# Mutating a nanobody against MraZ

The target is the bacterial transcriptional regulator MraZ: MKFSGEYNVSIDLKGRVSIPASFRDELGQIYKSEGLVVTRYKKGLVAYPPSRWKEICANVLAMSPGPNREANLRNRIAPAKECSFNAQGRIQLPQSLREHAGLDKDVVVIGMFEKIEIWSQKAHALIAAESELMLDEDAQGQADLGF

The starting nanobody, numbered sequentially along its chain, is: QVQLQESGGGLVQPGGSLRLSCAASGFTFEDASMYWVRQAPEKGLEWVSTISYILESLYYKDSVKGRFTVSRDNAKNTLYLQMNSLKPEDAAQYYCAKFSLDDTGGPYLAILEKYRGQGTQVTVSS

Predicted structure:
Amino acid sequence: MKFSGEYNVSIDLKGRVSIPASFRDELGQIYKSEGLVVTRYKKGLVAYPPSRWKEICANVLAMSPGPNREANLRNRIAPAKECSFNAQGRIQLPQSLREHAGLDKDVVVIGMFEKIEIWSQKAHALIAAESELMLDEDAQGQADLGF
Amino acid sequence: QVQLQESGGGLVQPGGSLRLSCAASGFTFEDASMYWVRQAPEKGLEWVSTISYILESLYYKDSVKGRFTVSRDNAKNTLYLQMNSLKPEDAAQYYCAKFSLDDTGGPYLAILEKYRGQGTQVTVSS
């Protein structure tokens, strides 16, 4: 099963964000997990099941030593935090990740099939607009997909 | 007040190159996604390229991919479009633009038309 859906949620003053029940069910049923690993992704955040995160870390460590490997260690691996669900299905994001993504009050949690993304509502609105512009300029590509 | 001013257009032969510049002021340039759009005579506005702040990515219309390169210099508040291997179909008035959240509910090209400069003409002679 894969993560699907777009959810408008809130982040509280302690950095707690609700993870949609459908995503928690997928994590529990398929990945046997009661949490997520969250890290930086562009100007937002990305989250993975811990088992998928372990694979990602192994891939980074298998890279040849050098600037590219160090960049991944510094910018993707080191800032990552394993966040467990509380009784209400919320995770607590550390302040460094909240600041990176500019999270304040209105948050979008979105399933992108293989991963979960977390954005401020304003950032998500801009991404949606930018993405729609590209789709509008490729009408044949949309028709080929069935849209 | 947002101000955008394009320059660097001109006349070139097919296969030639031009570099367009866009001087920006009136907003925090380094935190803005920026766009290149163009308009040929009696045609609608056409998206060409995006440099996205949020997605940290560069996007190109398929017909210019591999020939055009968008870039920015945040210290100079300037957006660039390097155009190589120019074709007659690239001839157009070129505009830089930014997006505004205030108008996110409509046709997105119309929103970019609202926040663009005066343009610079690119002419490709056969």
């Amino acid at each position: 099963m894969k993560f699907s859906g777009e959810y408008n949620v809130s982040i509280d003053l302690k950095g707690r964000v609700s993870i949609p029940a459908s995503f928690r069910d997928e994590l529990g049923q398929i990945y046997k997990s009661e949490g997520l690993v969250v890290t930086r992704y562009k100007k937002g955040l990305v989250a993975y099941p811990p088992s998928r995160w372990k694979e990602i870390c192994a891939n980074v460590l298998a890279m040849s030593p050098g600037p590219n490997r160090e960049a991944n260690l510094r910018n993707r691996i080191a800032p990552a935090k394993e966040c467990s669900f509380n009784a209400q299905g919320r995770i607590q994001l550390p302040q460094s990740l909240r600041e990176h993504a500019g999270l304040d009050k209105d948050v979008v949690v979105i399933g992108m099939f293989e991963k979960i993304e977390i954005w401020s509502q304003k950032a998500h609105a801009l991404i949606a607009a930018e993405s729609e512009l590209m789709l509008d300029e490729d009408a044949q590509g949309q028709a080929d997909l069935g849209f | 007040q947002v101000q955008l001013q394009e320059s660097g257009g001109g006349l070139v032969q097919p296969g030639g190159s031009l570099r367009l510049s866009c001087a920006a002021s009136g907003f925090t340039f380094e935190d803005a996604s920026m766009y290149w759009v163009r308009q040929a005579p009696e045609k609608g506005l056409e998206w060409v390229s995006t440099i996205s702040y949020i997605l940290e990515s560069l996007y190109y219309k398929d017909s210019v991919k591999g020939r055009f390169t968008v870039s920015r210099d945040n210290a100079k508040n300037t957006l660039y479009l390097q155009m190589n291997s120019l074709k007659p179909e690239d001839a157009a008035q070129y505009y830089c633009a930014k997006f505004s959240l205030d108008d996110t509910g409509g046709p997105y090209l119309a929103i970019l038309e609202k926040y663009r400069g005066q343009g610079t003409q690119v002419t490709v002679s056969s």

Every structure and binding outcome here comes from computation, not experiment.

## 1. Positions 33 and 53

The nanobody's S33 hydrogen-bonds to target E130, and its Y53 rests against target K43. Do S to M at position 33 and Y to V at position 53 make a better binder?

No, they make a far worse one in the prediction, with no reliable pose. Methionine lacks serine's hydroxyl, which may matter, though either mutation could be responsible.

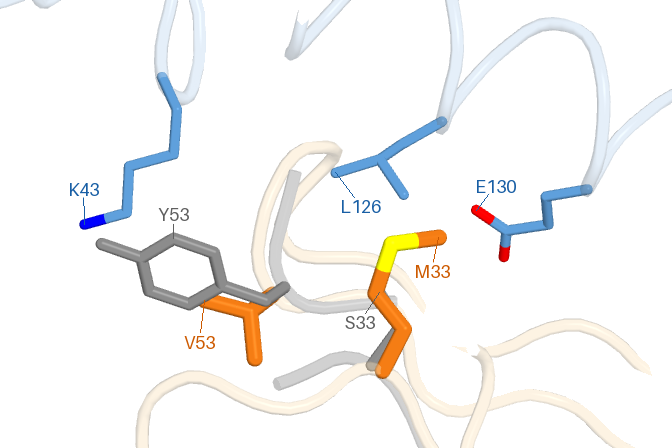
S to M at 33 and Y to V at 53, with old side chains gray, new ones orange, and target K43, L126 and E130 blue. These views use one predicted model apiece and draw its polar contacts as dashes; a bond that most other predictions lack is treated as absent in the text.

## 2. Positions 52, 59 and 109

Binder S52 also hydrogen-bonds to target E130, while Y59 and L109 touch target M134 and L133. How does a variant with S to T at position 52, Y to P at 59 and L to I at 109 bind?

It is predicted to bind far more weakly than the start. No dependable pose emerges, possibly because proline distorts the backbone or threonine crowds E130.

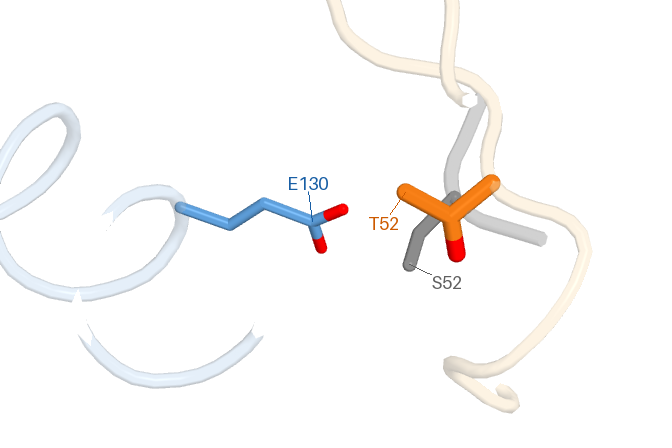
S to T at 52, overlaid on the earlier pose beside target E130.

## 3. Positions 54 and 99

Binder I54 makes a backbone hydrogen bond with target K43 and nestles against W119, A123, L126 and I127. In CDR3, F99 touches target A129. What should we expect from I to V at position 54 and F to V at 99?

Predicted binding improves, making this variant the incumbent, or best design so far. V54 keeps isoleucine's contacts, V99 meets target L126, and binder D102 gains a salt bridge to target K122. Smaller side chains may let the loops settle against the helix.

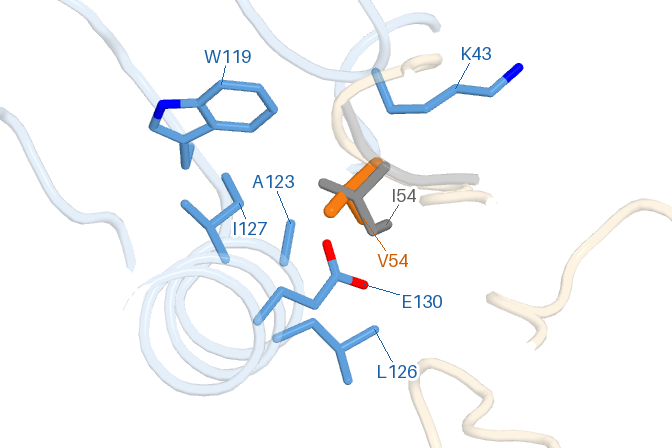
I to V at 54, among target K43, W119, A123, L126, I127 and E130.

## 4. Positions 35, 53 and 57

Binder Y35 hydrogen-bonds to target E130 and touches L133. Y53 leans on target K43, and S57 grazes target K42. Do Y to H at position 35, Y to Q at 53 and S to W at 57 worsen binding?

Yes, predicted binding is far worse. All three new residues only skim the target, and binder L55 loses its hold on target K42. Histidine is probably too short to replace tyrosine's bond to E130.

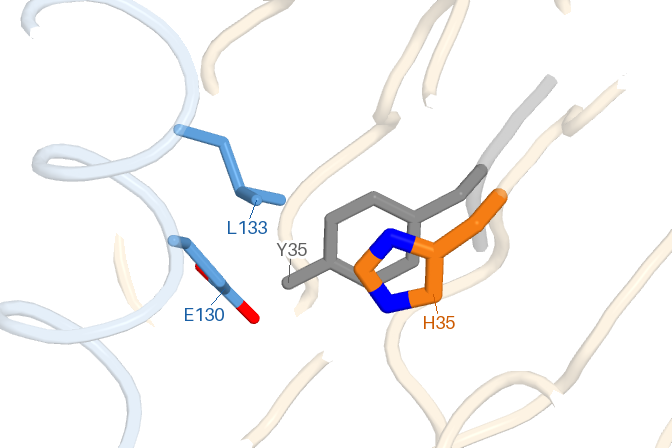
Y to H at 35, beside target E130 and L133.

## 5. Positions 55, 59 and 101

Binder L55 bonds through its backbone to target K42 and touches W119 and I127. Y59 meets target M134, and L101 covers target K122, A123 and L126. Do L to I at position 55, Y to F at 59 and L to D at 101 improve the binder?

No, it is predicted to be much worse, with no trustworthy pose. One plausible cause is aspartate's charge landing on a largely nonpolar patch.

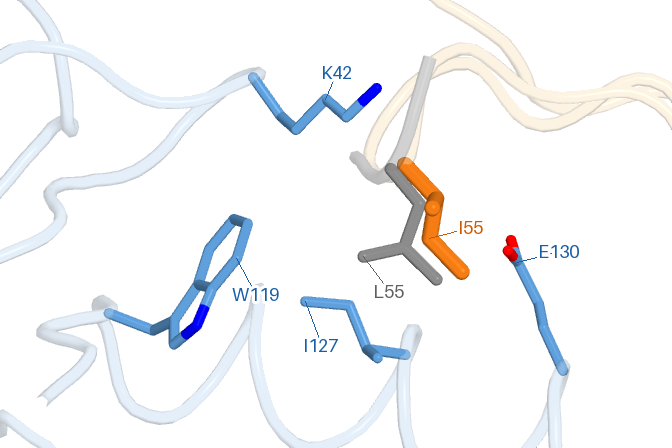
L to I at 55, with target K42, W119, I127 and E130.

## 6. Positions 52 and 55

In CDR2, S52 bonds to target E130, and L55 lies against target K42, W119 and I127. How does binding respond to S to Y at position 52 and L to R at 55?

Modelled binding is far weaker, and the pose is uncertain. Tyrosine may not fit serine's space, and arginine could repel K42.

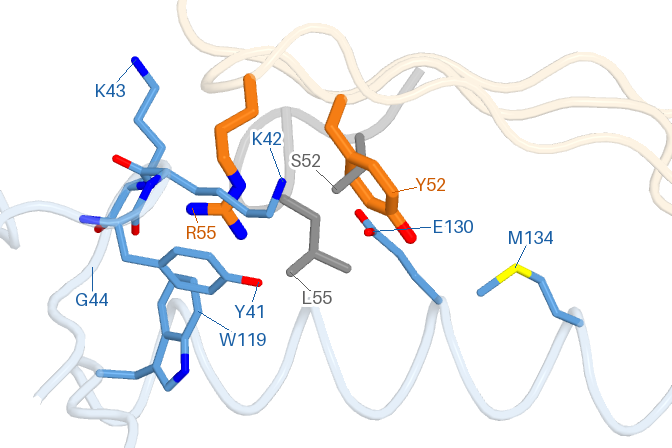
S to Y at 52 and L to R at 55, overlaid on the earlier pose near target K42, W119 and E130.

## 7. Positions 53 and 59

The binder's Y53 and Y59 rest on target K43 and M134. What is the outlook for Y to Q at position 53 and Y to V at 59?

Binding is expected to suffer badly. Both replacements keep their partners, so the contacts do not explain the loss.

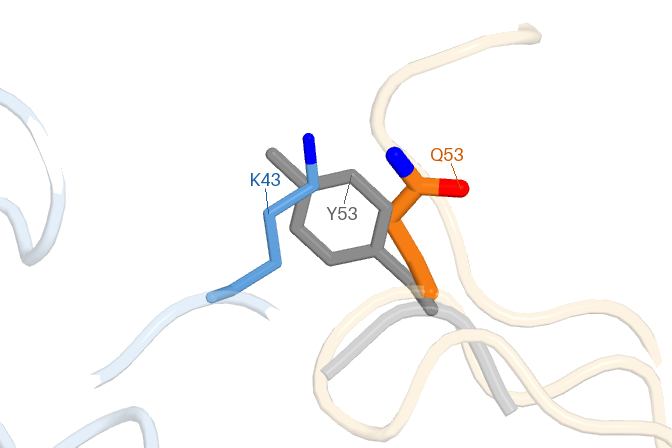
Y to Q at 53, beside target K43.

## 8. Positions 53 and 101

Binder Y53 adjoins target K43, while L101 spans target K122, A123 and L126. Is a variant with Y to E at position 53 and L to V at 101 worse than the incumbent?

Yes, far worse in the prediction. E53 gains a salt bridge to K43, but V101 reaches only K122. The charge pair apparently cannot make up for losing the aromatic ring, leucine's reach, or both.

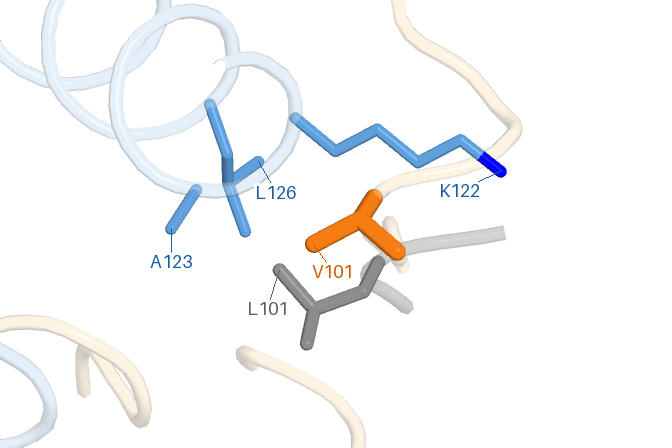
L to V at 101, with target K122, A123 and L126.

## 9. Positions 99 and 108

In CDR3, V99 touches target L126 and Y108 touches target A129. Do V to W at position 99 and Y to F at 108 make a better binder?

No, predicted binding is about the same, so the incumbent stays. W99 adds target A129 and F108 adds target L133, but binder Y35 and T104 lose contacts, perhaps cancelling the gain.

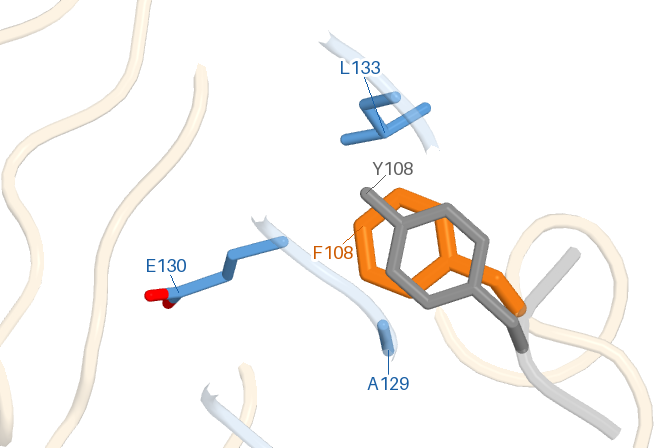
Y to F at 108, with target A129, E130 and L133.

## 10. Positions 52 and 57

Binder S52 hydrogen-bonds to target E130, while S57 hardly reaches target K42. How does a variant with S to D at position 52 and S to E at 57 compare?

It is predicted to bind more weakly. E57 forms a salt bridge with K42, but D52 trades a hydrogen bond for a negative charge beside E130, probably the larger effect.

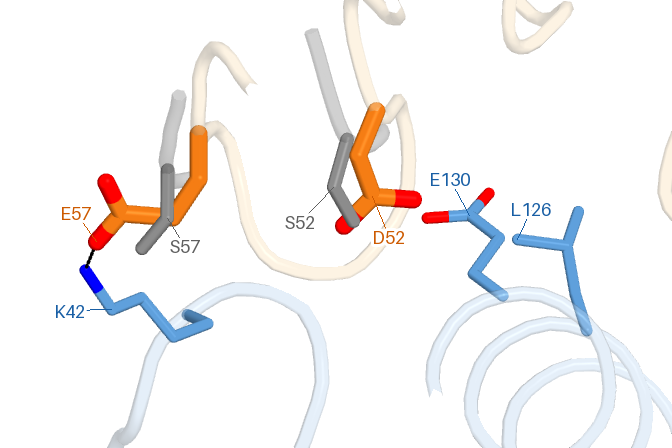
S to D at 52 and S to E at 57, with target K42, L126 and E130.

## 11. Positions 35, 53 and 55

Binder Y35 bonds to target E130, while Y53 and L55 hold the target's loop at K43 and K42. What should follow from Y to L at position 35, Y to W at 53 and L to Q at 55?

Computed binding is severely impaired, with no convincing pose. Losing the hydroxyl at 35 and the nonpolar side chain at 55 could both contribute.

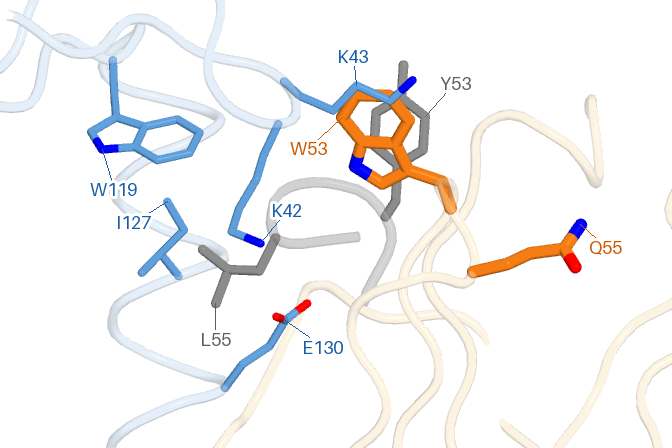
Y to W at 53 and L to Q at 55, overlaid on the earlier pose near target K42, K43, W119 and I127.

## 12. Positions 104 and 107

In CDR3, T104 sits on target A125 and L126, while P107 has no lasting contact. Do T to V at position 104 and P to S at 107 weaken binding?

No, predicted binding is better, and this variant becomes the incumbent. V104 keeps the same nonpolar partners, which may prefer its methyl to threonine's hydroxyl. S107 finds no steady partner but could affect the loop's shape.

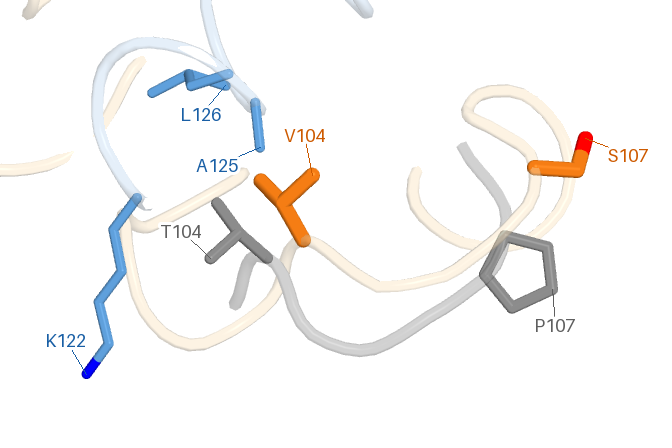
T to V at 104 and P to S at 107, with target K122, A125 and L126.

## 13. Positions 100, 108 and 109

Binder Y108 now touches target A129 and L133, while S100 and L109 lack consistent contacts. Do S to T at position 100, Y to L at 108 and L to M at 109 make a better binder?

Yes, the prediction improves, and all three carry forward. L108 meets target A129, E130 and L133, M109 brushes L133, and T100 remains unengaged. Leucine may fit the helix better, though its effect is not isolated.

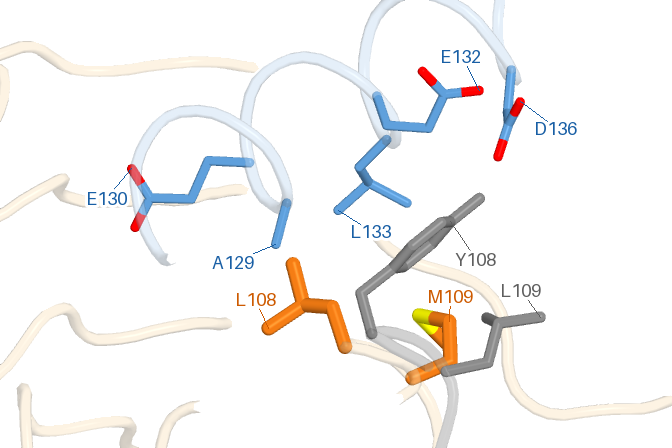
Y to L at 108 and L to M at 109, near target A129, E130 and L133.

## 14. Positions 53 and 54

Binder Y53 and V54 both contact target K43, and V54 also touches target A123, L126 and I127. How does binding change with Y to L at position 53 and V to I at 54?

It weakens in the model. L53 retains K43, while I54 keeps the backbone bond and exchanges target L126 for W119. Either the missing ring or the extra bulk at 54 could be responsible.

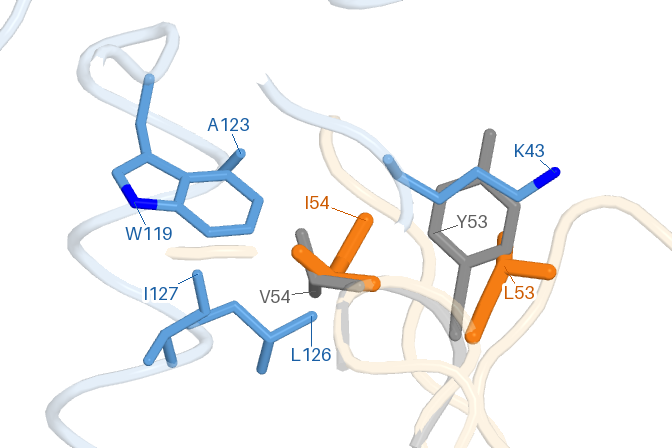
Y to L at 53 and V to I at 54, with target K43, W119, A123, L126 and I127.

## 15. Positions 50 and 109

Binder T50 and M109 only graze target E130 and L133, respectively. Is a variant with T to Y at position 50 and M to Y at 109 worse?

No, predicted binding is comparable, and the incumbent stays. Y50 bonds to the backbone of target E130 and touches L133 and M134, while Y109 settles against L133. Contacts lost by binder W47 and L55 may offset these gains.

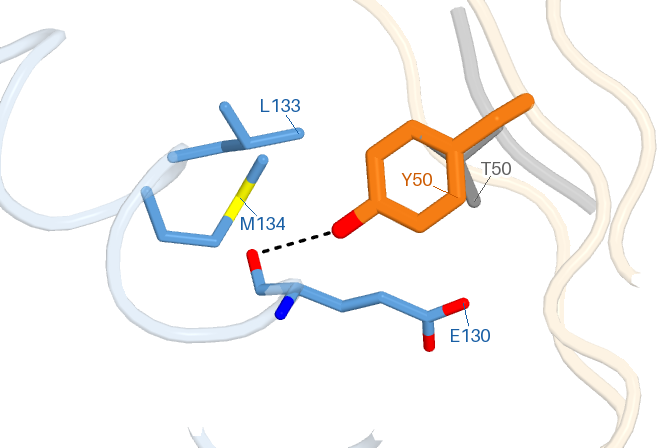
T to Y at 50, with target E130, L133 and M134.

## What MraZ wants from a binder

The best design is variant 13, which includes the mutations of variants 3 and 12 and is predicted to bind far better than the start: QVQLQESGGGLVQPGGSLRLSCAASGFTFEDASMYWVRQAPEKGLEWVSTISYVLESLYYKDSVKGRFTVSRDNAKNTLYLQMNSLKPEDAAQYYCAKVTLDDVGGSLMAILEKYRGQGTQVTVSS

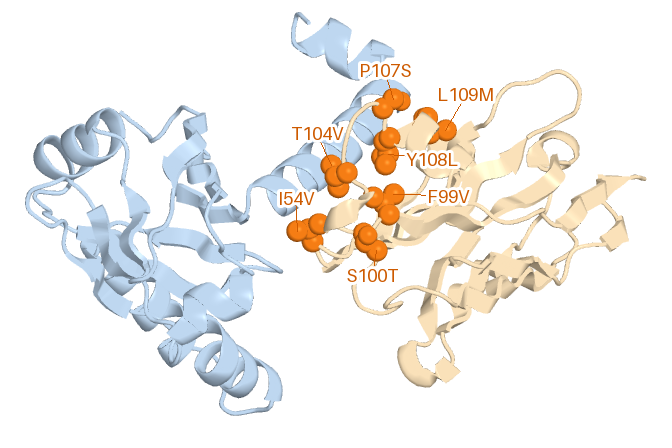
The final complex, with the target pale blue, the binder pale orange and mutated side chains as orange spheres.

The predictions favor surrounding target E130 with hydroxyls from binder S33, Y35 and S52. At the target's K42 and K43, they favor backbone bonds from V54 and L55, a salt bridge from E56, and packing from Y53. Binder Y59 covers target M134, while K61 and D102 pair with target E137 and K122. Every variant replacing Y53 or Y59 fares worse, though always alongside other mutations.

Along the target's helix, the predictions favor modest aliphatic side chains: valine at binder positions 54, 99 and 104, and leucine at 101 and 108. They argue against disturbing the hydroxyl cluster, placing negative charge beside E130, or swapping out L55 or L101. Extra aromatic bulk at 50, 99 and 109 brings no clear predicted gain.